Our target is a PucR C-terminal helix-turn-helix domain-containing protein from Mycobacteriales: MLDTLGPLASDTANDARLRETLRVFLQAGSSYTAAAEKLLLHPNSVRYRVNRAIERRARPIGEDRLEVELALLACKHFQQAVLQAG

We start from this nanobody, numbered sequentially along its chain: QVQLQESGGGLVQAGGSLRLSCAASGTFSSRFLMGWYRQAPGKQREWVAGISIRGTTNYADFVKGRFTISRDNAKNTVFLQMNSLKPEDTAVYYCNRYSLDGFKPIGPWGKGTQVTVSS

Predicted starting complex, target first:
Amino acid sequence: MLDTLGPLASDTANDARLRETLRVFLQAGSSYTAAAEKLLLHPNSVRYRVNRAIERRARPIGEDRLEVELALLACKHFQQAVLQAG
Amino acid sequence: QVQLQESGGGLVQAGGSLRLSCAASGTFSSRFLMGWYRQAPGKQREWVAGISIRGTTNYADFVKGRFTISRDNAKNTVFLQMNSLKPEDTAVYYCNRYSLDGFKPIGPWGKGTQVTVSS
Repeated sequence: MLDTLGPLASDTANDARLRETLRVFLQAGSSYTAAAEKLLLHPNSVRYRVNRAIERRARPIGEDRLEVELALLACKHFQQAVLQAG
Repeated sequence: QVQLQESGGGLVQAGGSLRLSCAASGTFSSRFLMGWYRQAPGKQREWVAGISIRGTTNYADFVKGRFTISRDNAKNTVFLQMNSLKPEDTAVYYCNRYSLDGFKPIGPWGKGTQVTVSS
């Protein structure tokens, strides 16, 4: 499941930001405007980060969309669990 | 407007190596996420490897450690080095490009290049 994200799964602040933006975008039905409202960002910023996330992953999101969404959620959960433990 | 032409396939024995090439007409290979795909008879086309504009790579699990994707921007070409080939790697291999929104390949598929791995 973490292999689904490839390089995007890395433990950096930048990749975490890209993952969260992509997760919200996909949950919002691939809508830049809806995701921008939820993230409190300009739609152009969402578009930029989604493109960077896809480029960082180096793999298209197609028939594996559900797997990608599950992996993004799993990454978010593990990060929260680590922070709470510390 | 951008045409992709696959080459380098052939017949090899298991354990052998091949290097596939994907030549792009025009100026675009350095500006797109590029990928290799394969399709075996009776199966769906599946993604094999990808390389980003910035050189970041990713691979399907079934080829990790055996295949290497690379690009030569001066030659407008993307390569797939295939080592330790197995009979299950037998397929027609295709390259394609994605827009930065990343959801589907841009443009029609090429003819591909046949890779056949004998036991």

Nobody has measured these interactions, so every structure and binding outcome here is a computed prediction.

The first variant is Y98K/F103R, in CDR3, where Tyr98 rests on the target's Pro60 and Phe103 on its Phe25 and Ile61. The variant is predicted to bind more tightly and becomes the current lead. Lys98 keeps the proline contact, while Arg103 lies against target Tyr32, despite the like charge of the target's nearby Arg47. Binder Asp101 and the Gly102 backbone now hydrogen-bond to that tyrosine, which may outweigh a lost salt bridge from binder Lys64 to target Asp3.

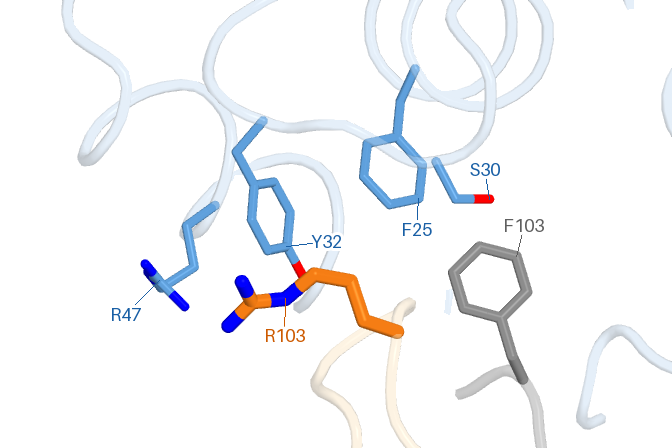
F103R near target Phe25, Tyr32 and Arg47, with the old binder laid onto the new pose (old side chain gray, new one orange, target blue). These views use one predicted model apiece and draw its polar contacts as dashes; the description keeps to bonds found in a majority of the models.

Next comes K98Y/L100I/G102R. Lys98 touches target Pro60, Leu100 lies along target Asn51, Ile54 and Glu55, and Gly102 makes that backbone bond. The modelled interaction gets much stronger, and all three swaps carry forward. The restored Tyr98 both covers the proline and hydrogen-bonds to the backbone of target Ile61. Ile100 keeps leucine's neighbours, and Arg102 finds no lasting partner. A few packing contacts fade, but Asp101 gains a hydrogen bond to target Asn51, and Arg103 one to target Tyr32. CDR3 probably seats better, though no single swap can take the credit.

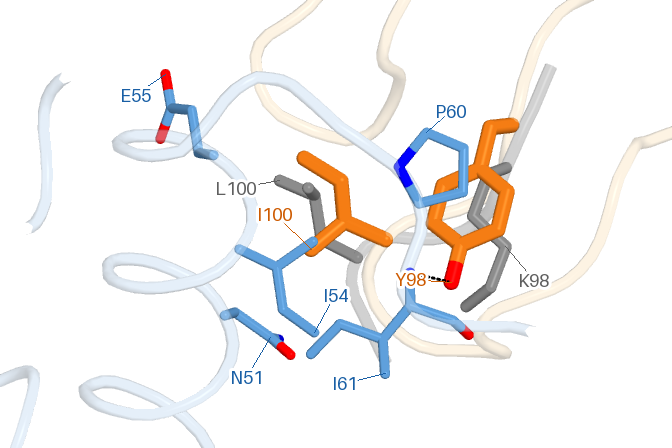
L100I and K98Y with target Asn51, Ile54, Glu55, Pro60 and Ile61.

In S52R/I100F, CDR2's Ser52 only grazes target Glu55 and Ala58, while Ile100 sits on the helix bearing that glutamate. This variant is far inferior by the score. It cannot be placed reliably on the target, perhaps because the larger side chains lack room.

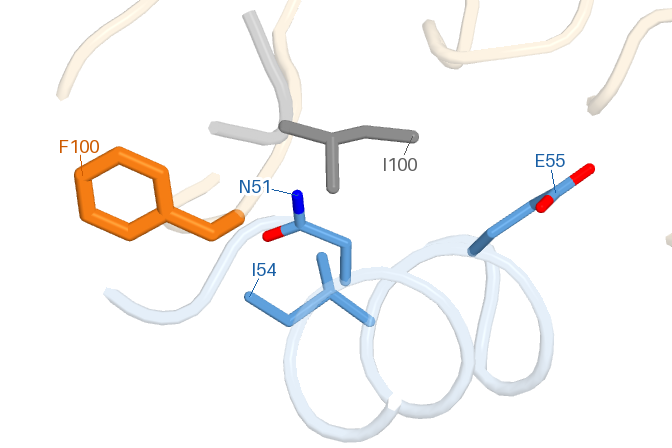
I100F laid onto the earlier pose, beside target Asn51, Ile54 and Glu55.

Now consider R54H/Y98K. Binder Arg54 forms a salt bridge with target Glu55, and Tyr98 holds target Pro60 and Ile61. Predicted binding is much weaker, with no dependable pose. Histidine is mostly neutral, so the salt bridge probably goes, as may the tyrosine's hydrogen bond. Lysine at 98 was tolerated earlier, so we cannot simply blame it.

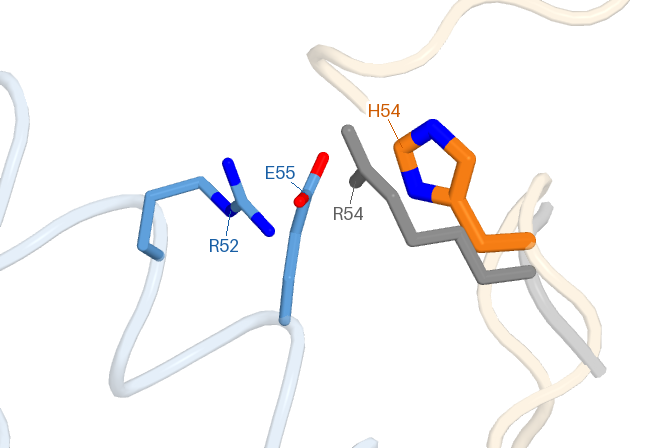
R54H with target Arg52 and Glu55.

L33I/R54S/R103M spans all three loops. Leu33 contacts target Ala58 and Arg59, Arg54 has its salt bridge, and Arg103 lies on target Phe25 and Ile54 while bonding to Tyr32. The modelled interaction weakens sharply. Ile33 meets target Ile54 and Ala58, Ser54 hydrogen-bonds to target Glu55, and Met103 nestles against target Phe25, Ile54 and Ile61. These contacts apparently do not replace the two arginines' polar interactions.

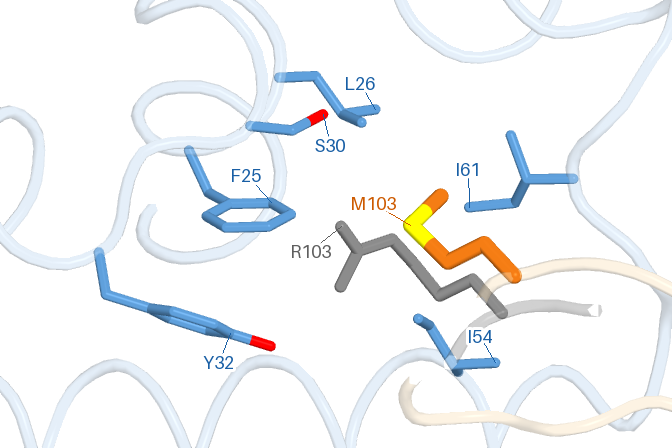
R103M among target Phe25, Tyr32, Ile54 and Ile61.

With I53K/T57P we reach lightly engaged CDR2 residues: Ile53 brushes target Glu55, and Thr57 skims target Pro7 and Ala58. By the score, the pair is far inferior. No trustworthy pose emerges; proline may distort the backbone, but its effect is not separated from lysine's.

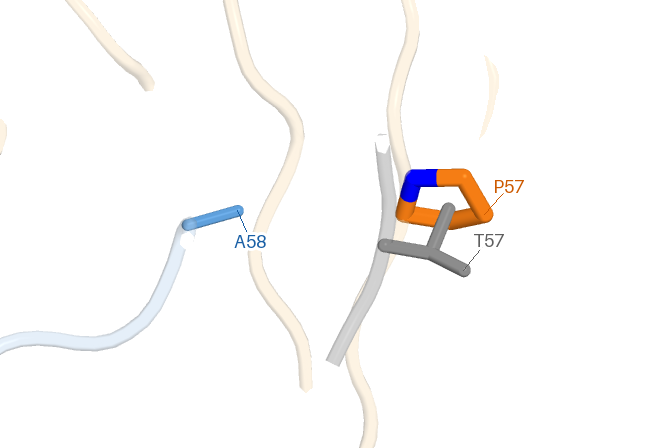
T57P beside target Ala58.

R54I/I100V changes the arginine paired with target Glu55 and the isoleucine resting on the same helix. It is predicted to bind much more weakly, and its placement is uncertain. Isoleucine cannot form a salt bridge, and the shorter valine may cover the helix less well.

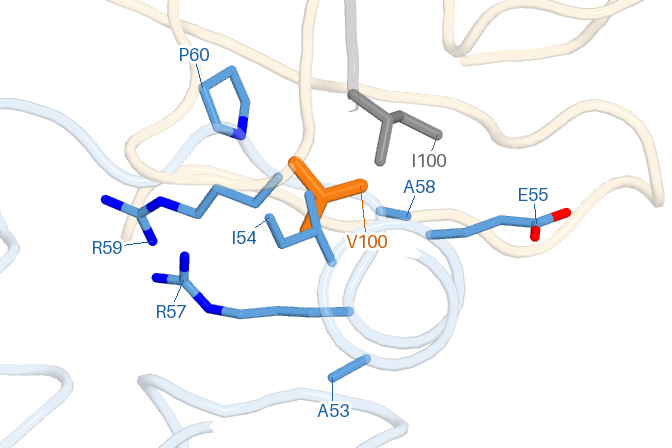
I100V laid onto the earlier pose, near target Ile54, Glu55 and Ala58.

Then we have N58R/Y59A/Y98N. Binder Asn58 bonds to the backbone of target Arg57 and leans on its Ala58 and Arg59. Tyr59 just reaches target Arg59, and Tyr98 holds target Pro60 and Ile61. The result is far inferior by the score, without a convincing pose. Disturbing both bonds to the target's backbone is a plausible cause.

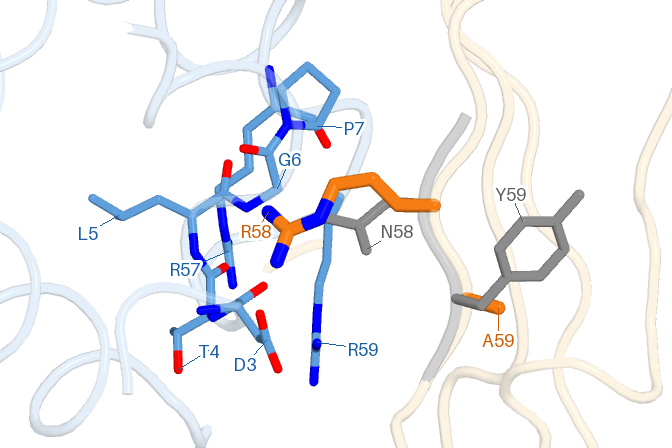
N58R and Y59A laid onto the earlier pose, near target Thr4, Pro7, Arg57 and Arg59.

Over in CDR1, S30G/L33W replaces a serine that scarcely meets target Glu55 and the leucine against target Ala58 and Arg59. The modelled interaction gets much weaker, and no pose is reliable. Tryptophan may be too bulky here, or glycine may loosen the loop.

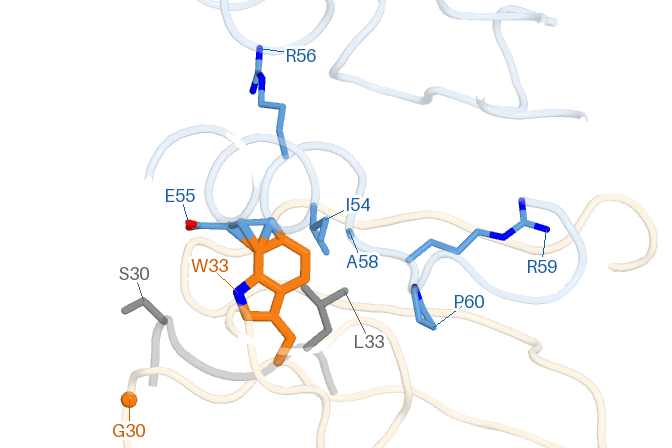
L33W and S30G with target Glu55, Ala58, Arg59 and Pro60.

S29L alters a CDR1 serine with no persistent target contact. Predicted binding is weaker. Leu29 has no partner either; binder Ser52 gains packing on target Glu55, and Leu33 loses target Arg59. The contacts do not clearly explain this result.

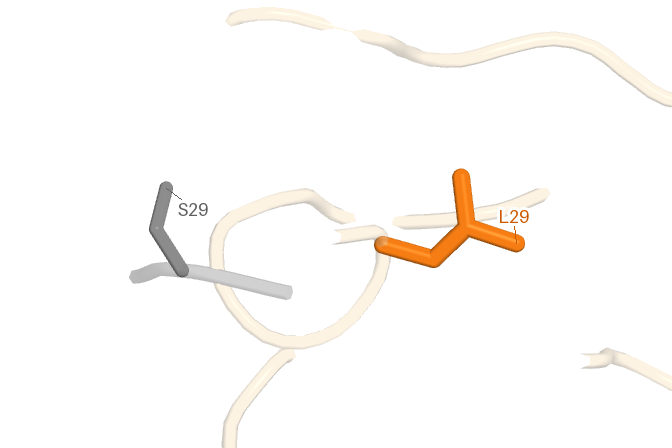
S29L, with the old binder laid onto the new pose and no target residue close enough to draw.

I51V trims a CDR2 isoleucine that only brushes target Ala58. The score is essentially unchanged, so the current lead stays. Valine makes the same marginal contact.

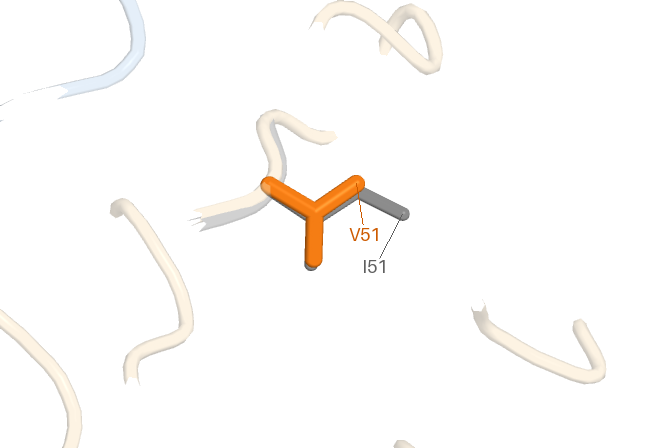
I51V, with no target residue close enough to draw.

I51L reshapes that same side chain at the fringe of target Ala58. Predicted binding holds about level, and we keep isoleucine. Leucine hardly reaches the target either, suggesting that similar aliphatic residues are interchangeable here.

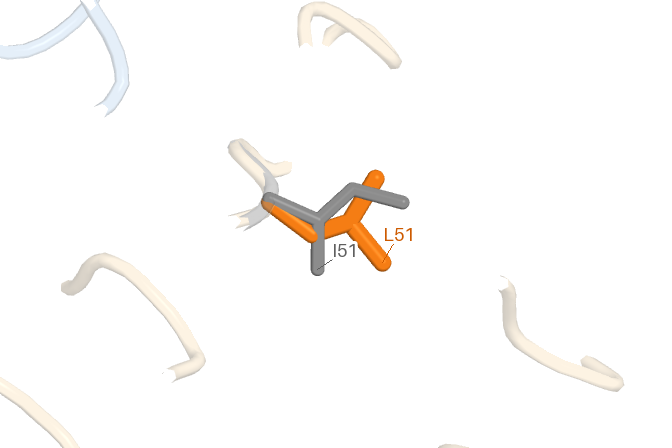
I51L, with no target residue within drawing range.

Now S52R appears alone, replacing the serine that grazes target Glu55 and Ala58. It is predicted to bind far more weakly, with no credible pose. This swap is therefore damaging even without I100F, perhaps because its bulk outweighs any attraction to the glutamate.

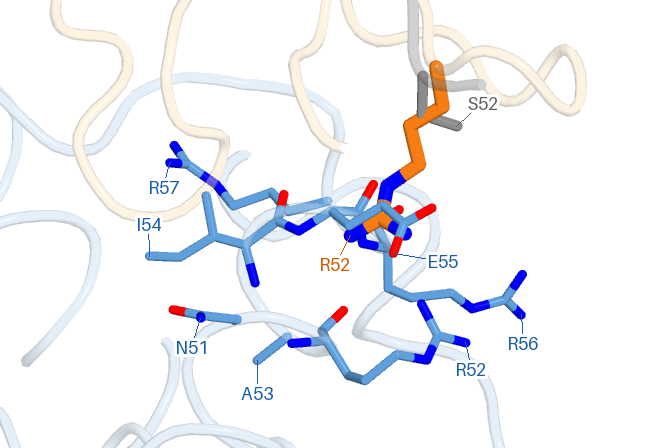
S52R laid onto the earlier pose, along target Asn51 through Arg57.

T56S removes a methyl group from a CDR2 threonine lying against target Pro7 and Ala58. The modelled interaction gets stronger, and this becomes the current lead. Ser56 rests on target Arg56 instead, and binder Asn58 adds a hydrogen bond to the backbone of target Thr4. The smaller residue may let this stretch settle more comfortably.

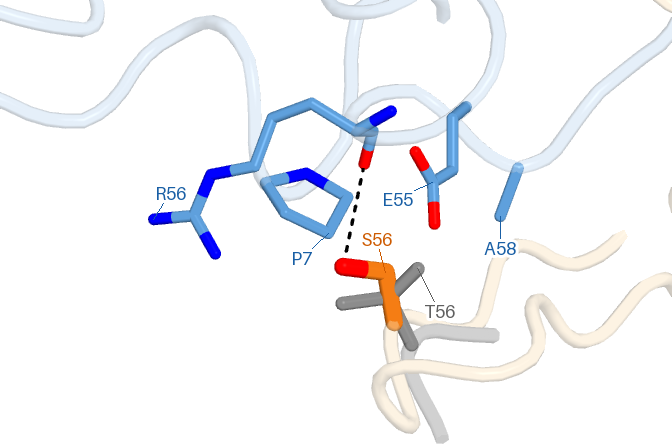
T56S with target Pro7, Glu55, Arg56 and Ala58.

On that background, S52N revisits the serine lightly touching target Glu55 and Ala58. The variant is inferior by the score. Asn52 bonds to the glutamate's backbone and packs against the alanine, but binder Arg54 loses its packing on that glutamate, and both contacts gained with T56S disappear. Even modest growth here seems to unsettle the neighbours.

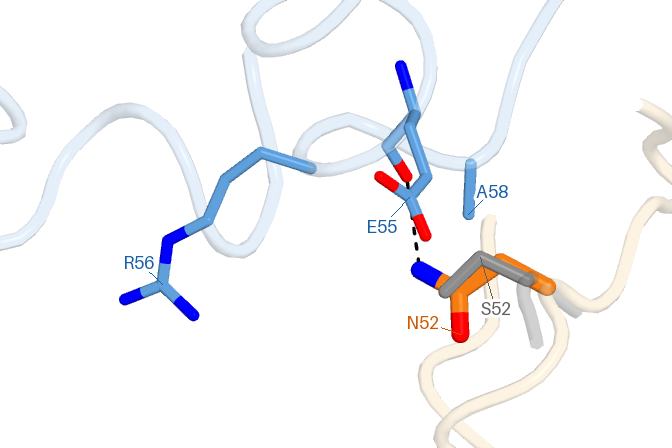
S52N with target Glu55, Arg56 and Ala58.

S56G/N58D/R103T alters both CDR2 and CDR3. Binder Ser56 leans on target Arg56, Asn58 bonds to the target's backbone at Thr4 and Arg57, and Arg103 engages target Phe25, Ile54 and Tyr32. The variant is predicted to bind much more weakly than the current lead, and its position on the target is unresolved. Aspartate's side chain cannot donate hydrogen bonds as asparagine's does, and threonine is probably too short to reach arginine's partners, but we cannot tell the three swaps' effects apart.

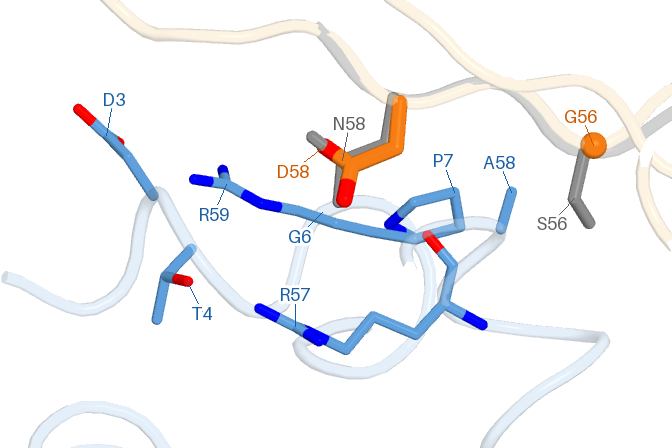
N58D and S56G laid onto the earlier pose, near target Asp3, Thr4, Pro7, Arg57 and Ala58.

The best design overall thus carries T56S/L100I/G102R/F103R. It has a confidently modelled interface and is predicted to bind far more tightly than the start: QVQLQESGGGLVQAGGSLRLSCAASGTFSSRFLMGWYRQAPGKQREWVAGISIRGSTNYADFVKGRFTISRDNAKNTVFLQMNSLKPEDTAVYYCNRYSIDRRKPIGPWGKGTQVTVSS

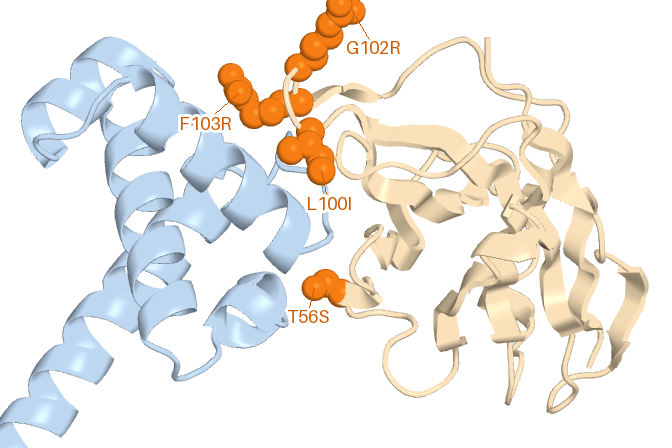
The final complex, target pale blue and binder pale orange, with side chains that differ from the start as orange spheres.

So what does this target want? In CDR3, the predictions favor tyrosine at 98 to cover target Pro60 and bond to the Ile61 backbone, and an aliphatic residue, here isoleucine, at 100 against the helix. They favor an acidic Asp101, which ends up salt-bridged to target Arg47 and hydrogen-bonded to its Asn51. At 103, arginine offers both a long stem for target Phe25 and Ile54 and a hydrogen bond to Tyr32.

In CDR2, they favor a positive Arg54 opposite target Glu55, Asn58 for bonds to the target's backbone, and small serines at 52 and 56. Binder Leu33 and framework Trp47 supply hydrophobic packing across target Ala58 to Pro60.

They argue most directly against enlarging binder position 52 and against leucine at 29. Large aromatics at 33 or 100, proline at 57, and replacing Arg54, Asn58 or Arg103 also look unfavorable, although those warnings come only from combined swaps.